Engineer: What surface does this binder cover on the Pol polyprotein of Plakobranchus ocellatus? It is an 87-residue minibinder with three helices.

Target: MSSNPVLILPDLNKQFVVRSDASSKAIGAVLLQEKDGILRPISYVSRKLLDREQNYPICEKECLGVVFAVHKFARYLMMRKFLLQVDSKVLTVMKINKSLNPRLLRWSLALQGFAYDVEHIPGPQNRISDILSRF

Starting binder: QNPAEAEAAQQRAKEVVDRLFAGLDRIFMEGPDNLEEIKEELRRFARSRQGAVREMLAEARRHPERYTPEFIQMVENAAALVERLAQ

In silico complex, binder last:
């Protein structure tokens, strides 16, 4: 019967999970925690891409989405190590190319000061894309 | 141990951290692509934030009863980041 997702309140004693995603026109993120055996959303954020950002390759838009997500949720993510859930393409880019791509090097600087583990999730499980299609 | 004082103190810490990351986000999203230019912009910005962040850390250490351990960890990590970037 509900037409909107049910958001939970943050539990500061539990690990946070962050997902991000990108479309041709926007980036978005969701902060989540496990509750009752299921990852449940706490908060969603999004913004439209700048004109120059819309011209980035899709893998770089997705990495920009990670930086956006981490900075938007920073006050929670600075509290303890968190889990960053990403698509396999983002994972590949994050592993390979720190020294060869100035934009990716810039974004790796943006993530310093945070402690996180990285986990792959399949794209179809990433509900942020539904929100992003509305930009 | 006034609950209103604790709430106000925690709100001030949230605002300092939120303002820090709003500025960092803008630099990383809208700033130059050149690595050395962005490092210099980050250093300048971090130096501009040092006073507020140092006061936040000092207040949290003087009055730890107004915070939870998680808030103290957030404050310490944010302060360490600012000091690293300011170098």

Analyst: A mostly helical face, where hydrophobic residues such as the target's M78, M79 and L109 lie among arginines, including R75, R80 and R106. All structures and outcomes here are computed, with no experiment behind them. Each design mutates the binder and is compared with the baseline, the best design up to that point.

Engineer: In the binder's first helix, D18 forms a salt bridge with the target's R75. Would D18S leave binding unaffected?

Analyst: No, predicted binding drops sharply, and the binder cannot be placed reliably. Serine is short and uncharged, so losing the charge pair is the likely cause.

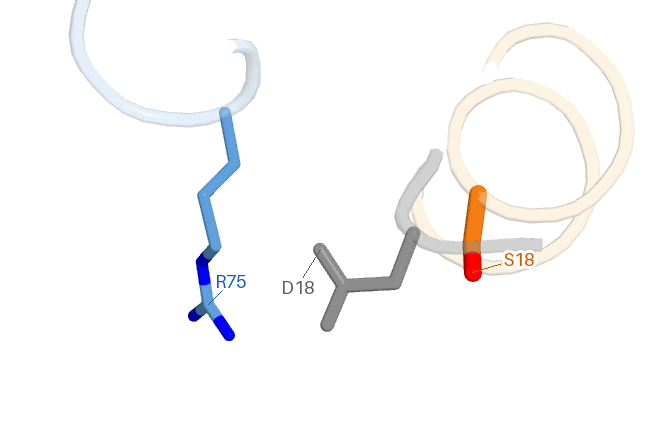
D18S beside the target's R75, with the old side chain gray, the new one orange and target residues blue. Here and below, any dashes link polar atoms that lie close in one sampled model; the text follows the consensus of the predictions, so the two can differ.

Engineer: M29, at the end of that helix, touches the target's R47, L64, V67 and F68 and makes a backbone hydrogen bond to R52. Imagine a version differing only by M29I. How does its affinity compare?

Analyst: It is predicted to be higher, so M29I enters the baseline. Isoleucine keeps the target's R47 and R52 and adds L50, but gives up L64, V67 and F68. Those contacts don't explain the gain, though a less flexible side chain may cost less to hold in place.

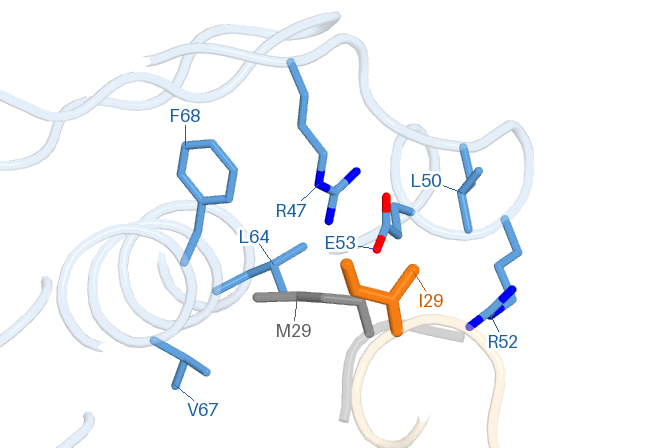
M29I with the target's R47, L50, R52, L64, V67 and F68.

Engineer: F28 in the first helix lies against the target's H71, R106, L109 and A110. In the third helix, F71 contacts the target's M79 and A78 grazes its M78. Is F28S/F71D/A78V a help, a hindrance or neither?

Analyst: A major hindrance to predicted binding. V78 sits more fully against the target's M78, but S28 makes only backbone hydrogen bonds, to R106 and W107, and D71 hardly reaches M79. Replacing two aromatic rings with small polar groups probably sacrifices hydrophobic burial, although no single mutation can be blamed.

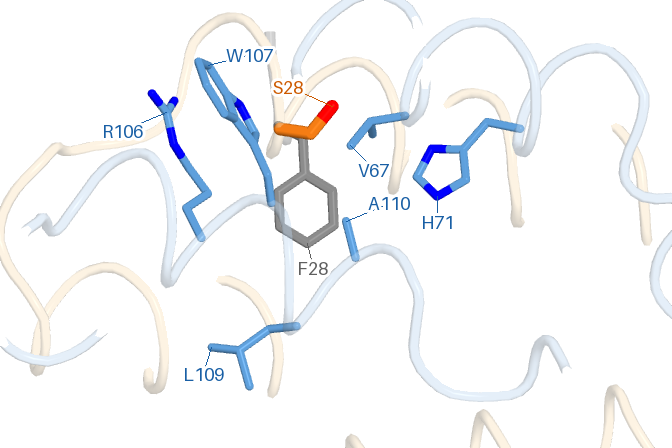
F28S with the target's H71, R106, W107, L109 and A110.

Engineer: L24 in the first helix brushes the target's H71. In the following loop, P32 makes a backbone hydrogen bond to the target's R106, and D33 forms a salt bridge with it. Is binding preserved in L24S/P32D/D33Q?

Analyst: No, it is predicted to be greatly reduced, with no dependable arrangement of the complex. The design removes a hydrophobic side chain, a loop-stiffening proline and the acid paired with R106. Any of these could matter.

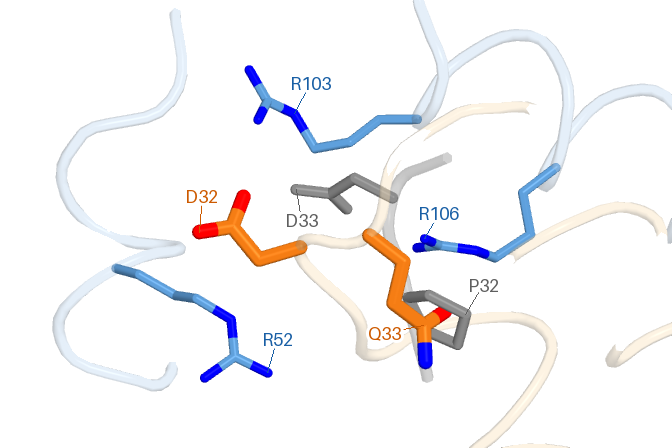
P32D and D33Q near the target's R52, R103 and R106.

Engineer: E70 in the third helix touches the target's L12 and M79 and forms a salt bridge with R80. How does E70Q change engagement?

Analyst: It weakens modelled engagement. Glutamine keeps the target's L12 and M79 and hydrogen-bonds to N13, but the salt bridge goes, as does the contact between the binder's F71 and M79. The two side chains are similar in size, which suggests the charge matters.

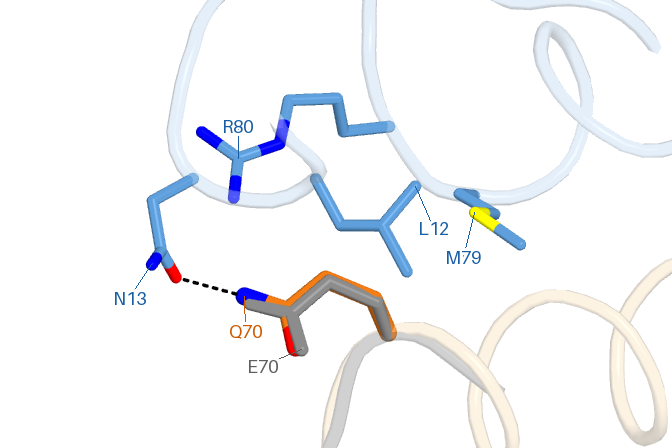
E70Q with the target's L12, N13, M79 and R80.

Engineer: R84, late in the third helix, only skims the target's Q112 and G113. Is it true that R84Q makes no difference?

Analyst: No, predicted binding falls. Q84 gains a hydrogen bond to the target's Q112, and the binder's E70 lies closer against R80, but its D25, I29 and F71 each lose a contact. A small shift of the whole binder may outweigh the new bond.

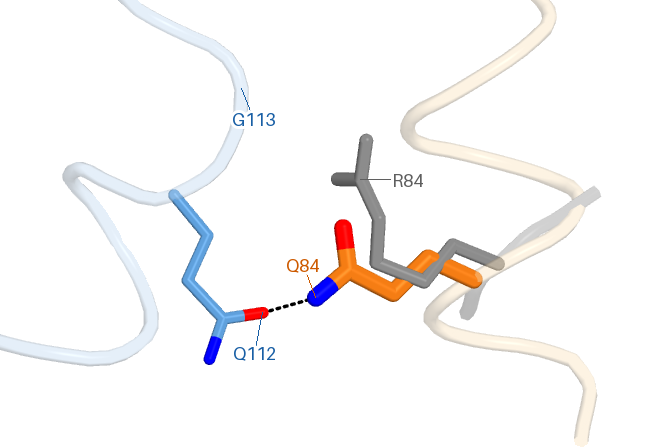
R84Q beside the target's Q112 and G113.

Engineer: Back to D18 and its salt bridge with the target's R75. How would affinity compare with D18F?

Analyst: Predicted affinity is far lower, and no trustworthy complex emerges. An aromatic ring can stack against arginine, but here it serves no better than serine. Both lack the negative charge, which appears to be what this position needs.

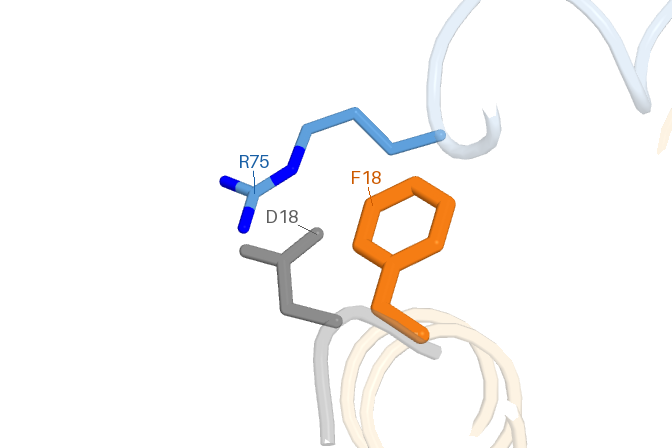
D18F beside the target's R75.

Engineer: F21, in the first helix, nestles among the target's H71, A74, M78 and F114. What is your verdict on F21S?

Analyst: It is a severe hindrance in the prediction, leaving the binder's position uncertain. Serine cannot fill the space of the phenyl ring, whose fit in this largely hydrophobic patch probably anchors the helix.

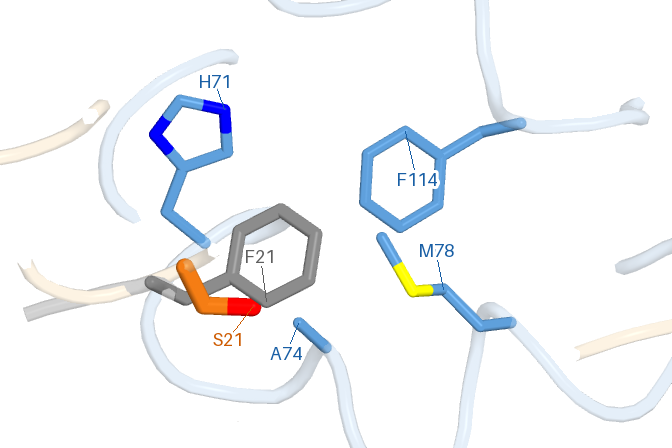
F21S with the target's H71, A74, M78 and F114.

Engineer: L81 in the third helix rests against the target's Q112. Does the L81V variant preserve binding?

Analyst: No, computed binding is much reduced. Valine loses the target's Q112 and only brushes M78 and G113. The binder's E70 trades contact with L12 for closer contact with R80, while its K39 and F71 lose L109 and M79. Valine is shorter and less suited to helices, so it may unsettle how this helix sits.

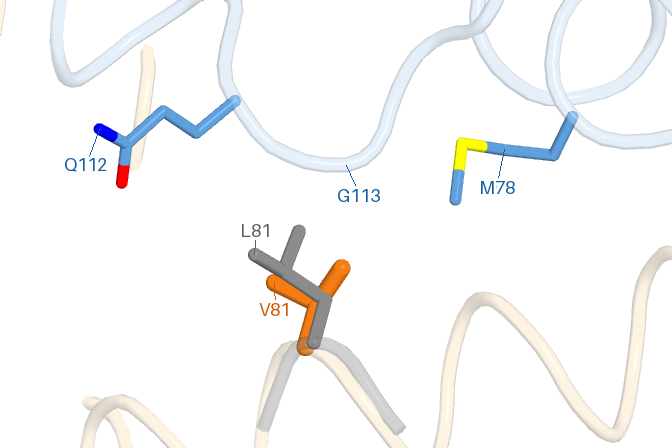
L81V with the target's M78, Q112 and G113.

Engineer: K14 in the first helix lies alongside the target's R75. What does K14Y do to engagement?

Analyst: It strengthens predicted engagement, and the baseline now carries K14Y/M29I. Tyrosine also lies against R75, plausibly replacing repulsion between two positive charges with a ring that suits arginine. Elsewhere, the binder's E70 settles against the target's R80, while its I29 and F71 lose R47 and M79.

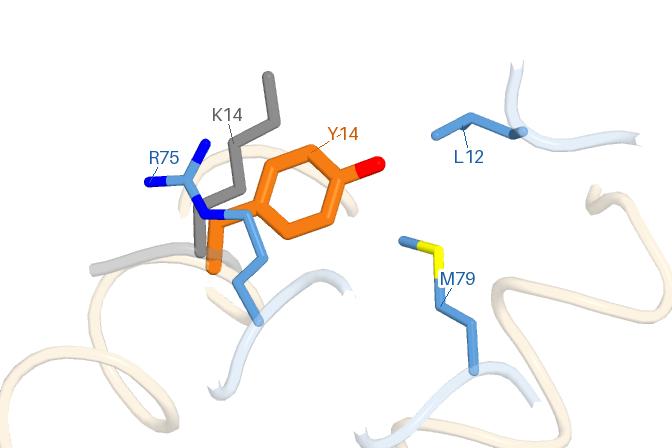
K14Y with the target's L12, R75 and M79.

Engineer: F28 still contacts the target's H71, R106, L109 and A110. Would F28Y alone leave binding unaffected?

Analyst: Yes, predicted binding is essentially unaffected, and the baseline stays. Tyrosine keeps the same partners and the backbone hydrogen bond to R106. The ring seems to do the work, with the hydroxyl merely tolerated.

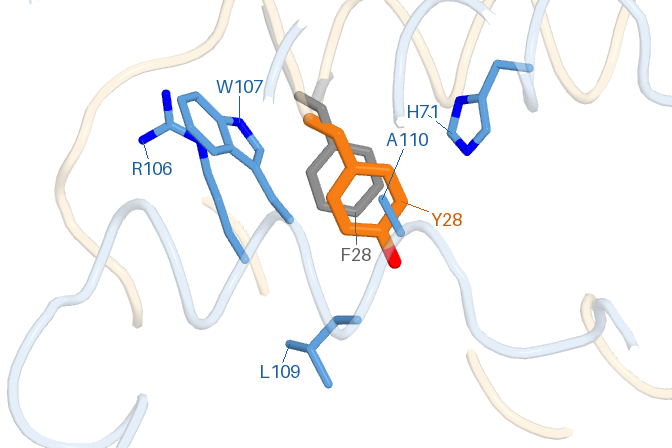
F28Y with the target's H71, R106, L109 and A110.

Engineer: Imagine changing only F21, the ring among the target's H71, A74, M78 and F114. How does affinity compare with F21W?

Analyst: It is expected to be much lower. Tryptophan touches the same residues, and only the binder's Q73 loses a contact, with the target's M79. That hardly explains so large a drop, but the bigger ring may fit poorly.

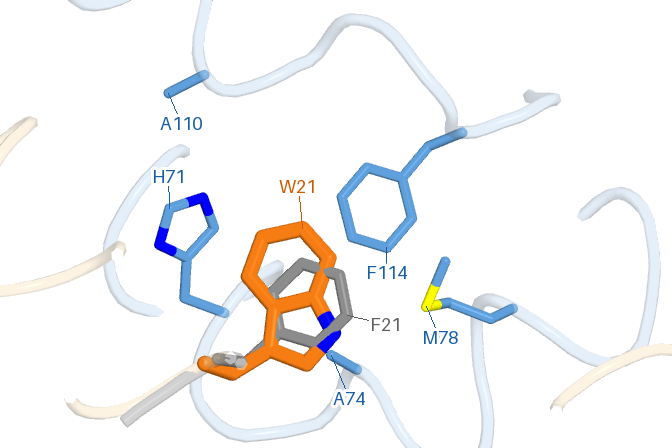
F21W with the target's H71, A74, M78 and F114.

Engineer: And F21I, in that same patch: help, hindrance or neither?

Analyst: A large predicted hindrance. Isoleucine reaches the target's H71 and A74 but misses M78 and F114, and the binder's E70 and N77 loosen against R80 and M78. A short, branched side chain apparently cannot span the site.

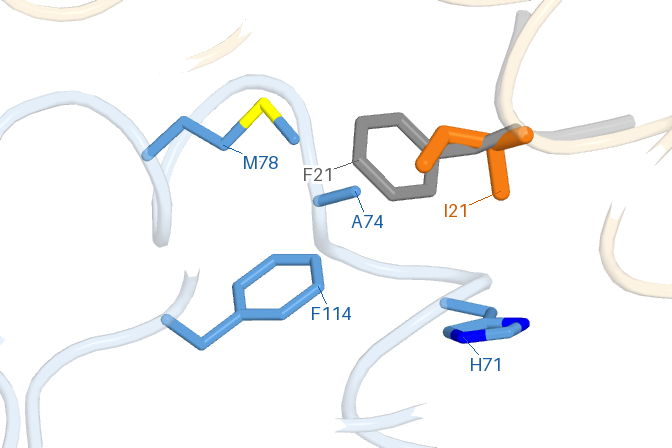
F21I with the target's H71, A74, M78 and F114.

Engineer: Is binding preserved if F21L puts leucine there?

Analyst: No, modelled binding falls steeply. Leucine retains only the target's A74, and the binder's E70 again loosens against R80. Taken together, the replacements suggest that this site needs phenylalanine's size and flat shape, beyond hydrophobicity alone.

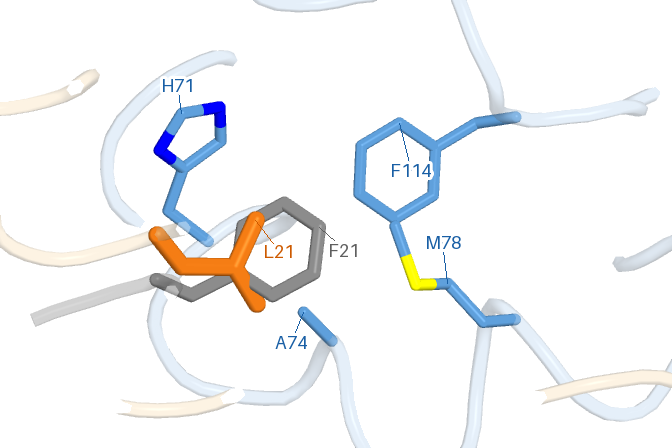
F21L with the target's H71, A74, M78 and F114.

Engineer: D25 in the first helix touches the target's H71, F28 lies against H71, R106, L109 and A110, and I38 in the second helix meets R106. How does D25S/F28Y/I38L change engagement?

Analyst: Predicted engagement strengthens, and all three mutations join the baseline. S25 keeps the target's H71 and L38 keeps R106, while Y28 retains L109, A110 and its backbone bond to R106. The binder's E30 gains a salt bridge with the target's R52, and its I29 meets V67 and moves its backbone bond from R52 to R106. This reseating may explain the gain. F28Y alone is neutral, so D25S, I38L or the combination is probably responsible.

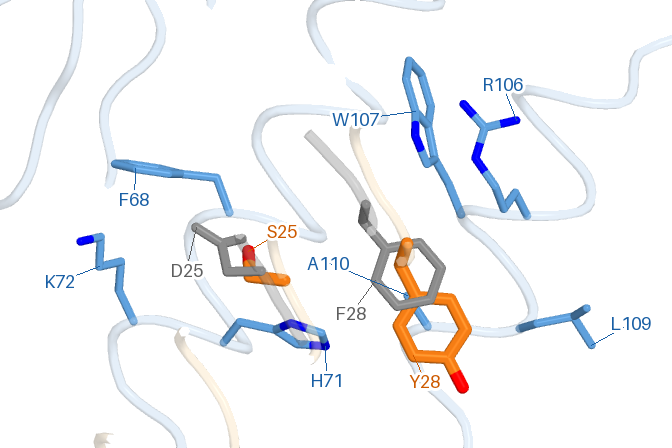
D25S and F28Y with the target's H71, R106, L109 and A110.

Engineer: M74 in the third helix lies against the target's R75, M78 and M79. Is it true that M74R leaves binding unchanged?

Analyst: No, predicted binding drops heavily. Arginine hydrogen-bonds to the backbone of the target's R75 and still touches R75 and M79, but loses M78. The binder's Y14 also loses contact with M79. A positive charge is probably unwelcome between methionines and another arginine.

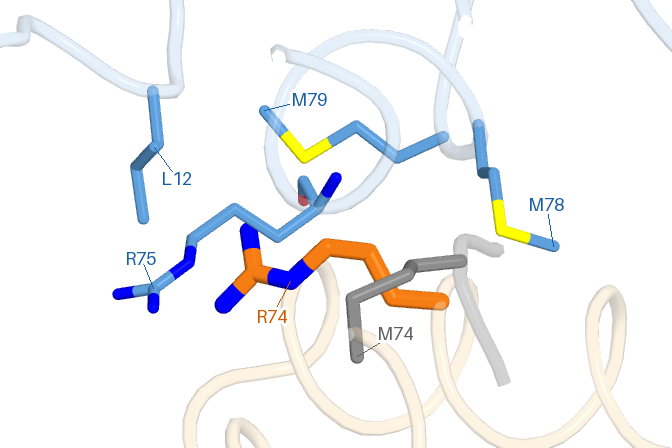
M74R with the target's R75, M78 and M79.

Engineer: Which design comes out best overall?

Analyst: The one carrying K14Y/D25S/F28Y/M29I/I38L. It is predicted to bind far better than the starting design, with a confidently modelled interface.

Final binder: QNPAEAEAAQQRAYEVVDRLFAGLSRIYIEGPDNLEELKEELRRFARSRQGAVREMLAEARRHPERYTPEFIQMVENAAALVERLAQ

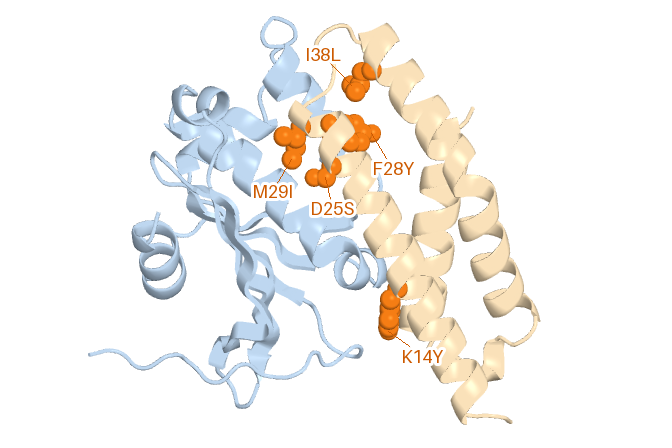
The whole final complex, with the target pale blue, the binder pale orange and the side chains that differ from the start as orange spheres.

Engineer: So what does this target want from a binder?

Analyst: The predictions favor closely fitted hydrophobic side chains flanked by acids that meet the target's arginines. On the binder, that means phenylalanine at 21 against the target's H71, A74, M78 and F114, and methionine at 74 against M78 and M79. Either phenylalanine or tyrosine suits 28, over the target's L109 and A110. Tyrosine is favored at 14 and isoleucine at 29, while S25 and L38 are supported only in combination with Y28.

Among the acids, the binder's D18 with the target's R75 has the strongest support, followed by E70 with R80. The binder's D33 and E30 also pair with R106 and R52, though neither is tested alone.

The predictions argue against neutralizing D18 or E70, resizing F21, shortening L81 or swapping R84 for glutamine. They also disfavor positive charge on the binder next to the target's R75, and an extra hydrogen bond is no assurance of a better design when it costs a salt bridge or close packing.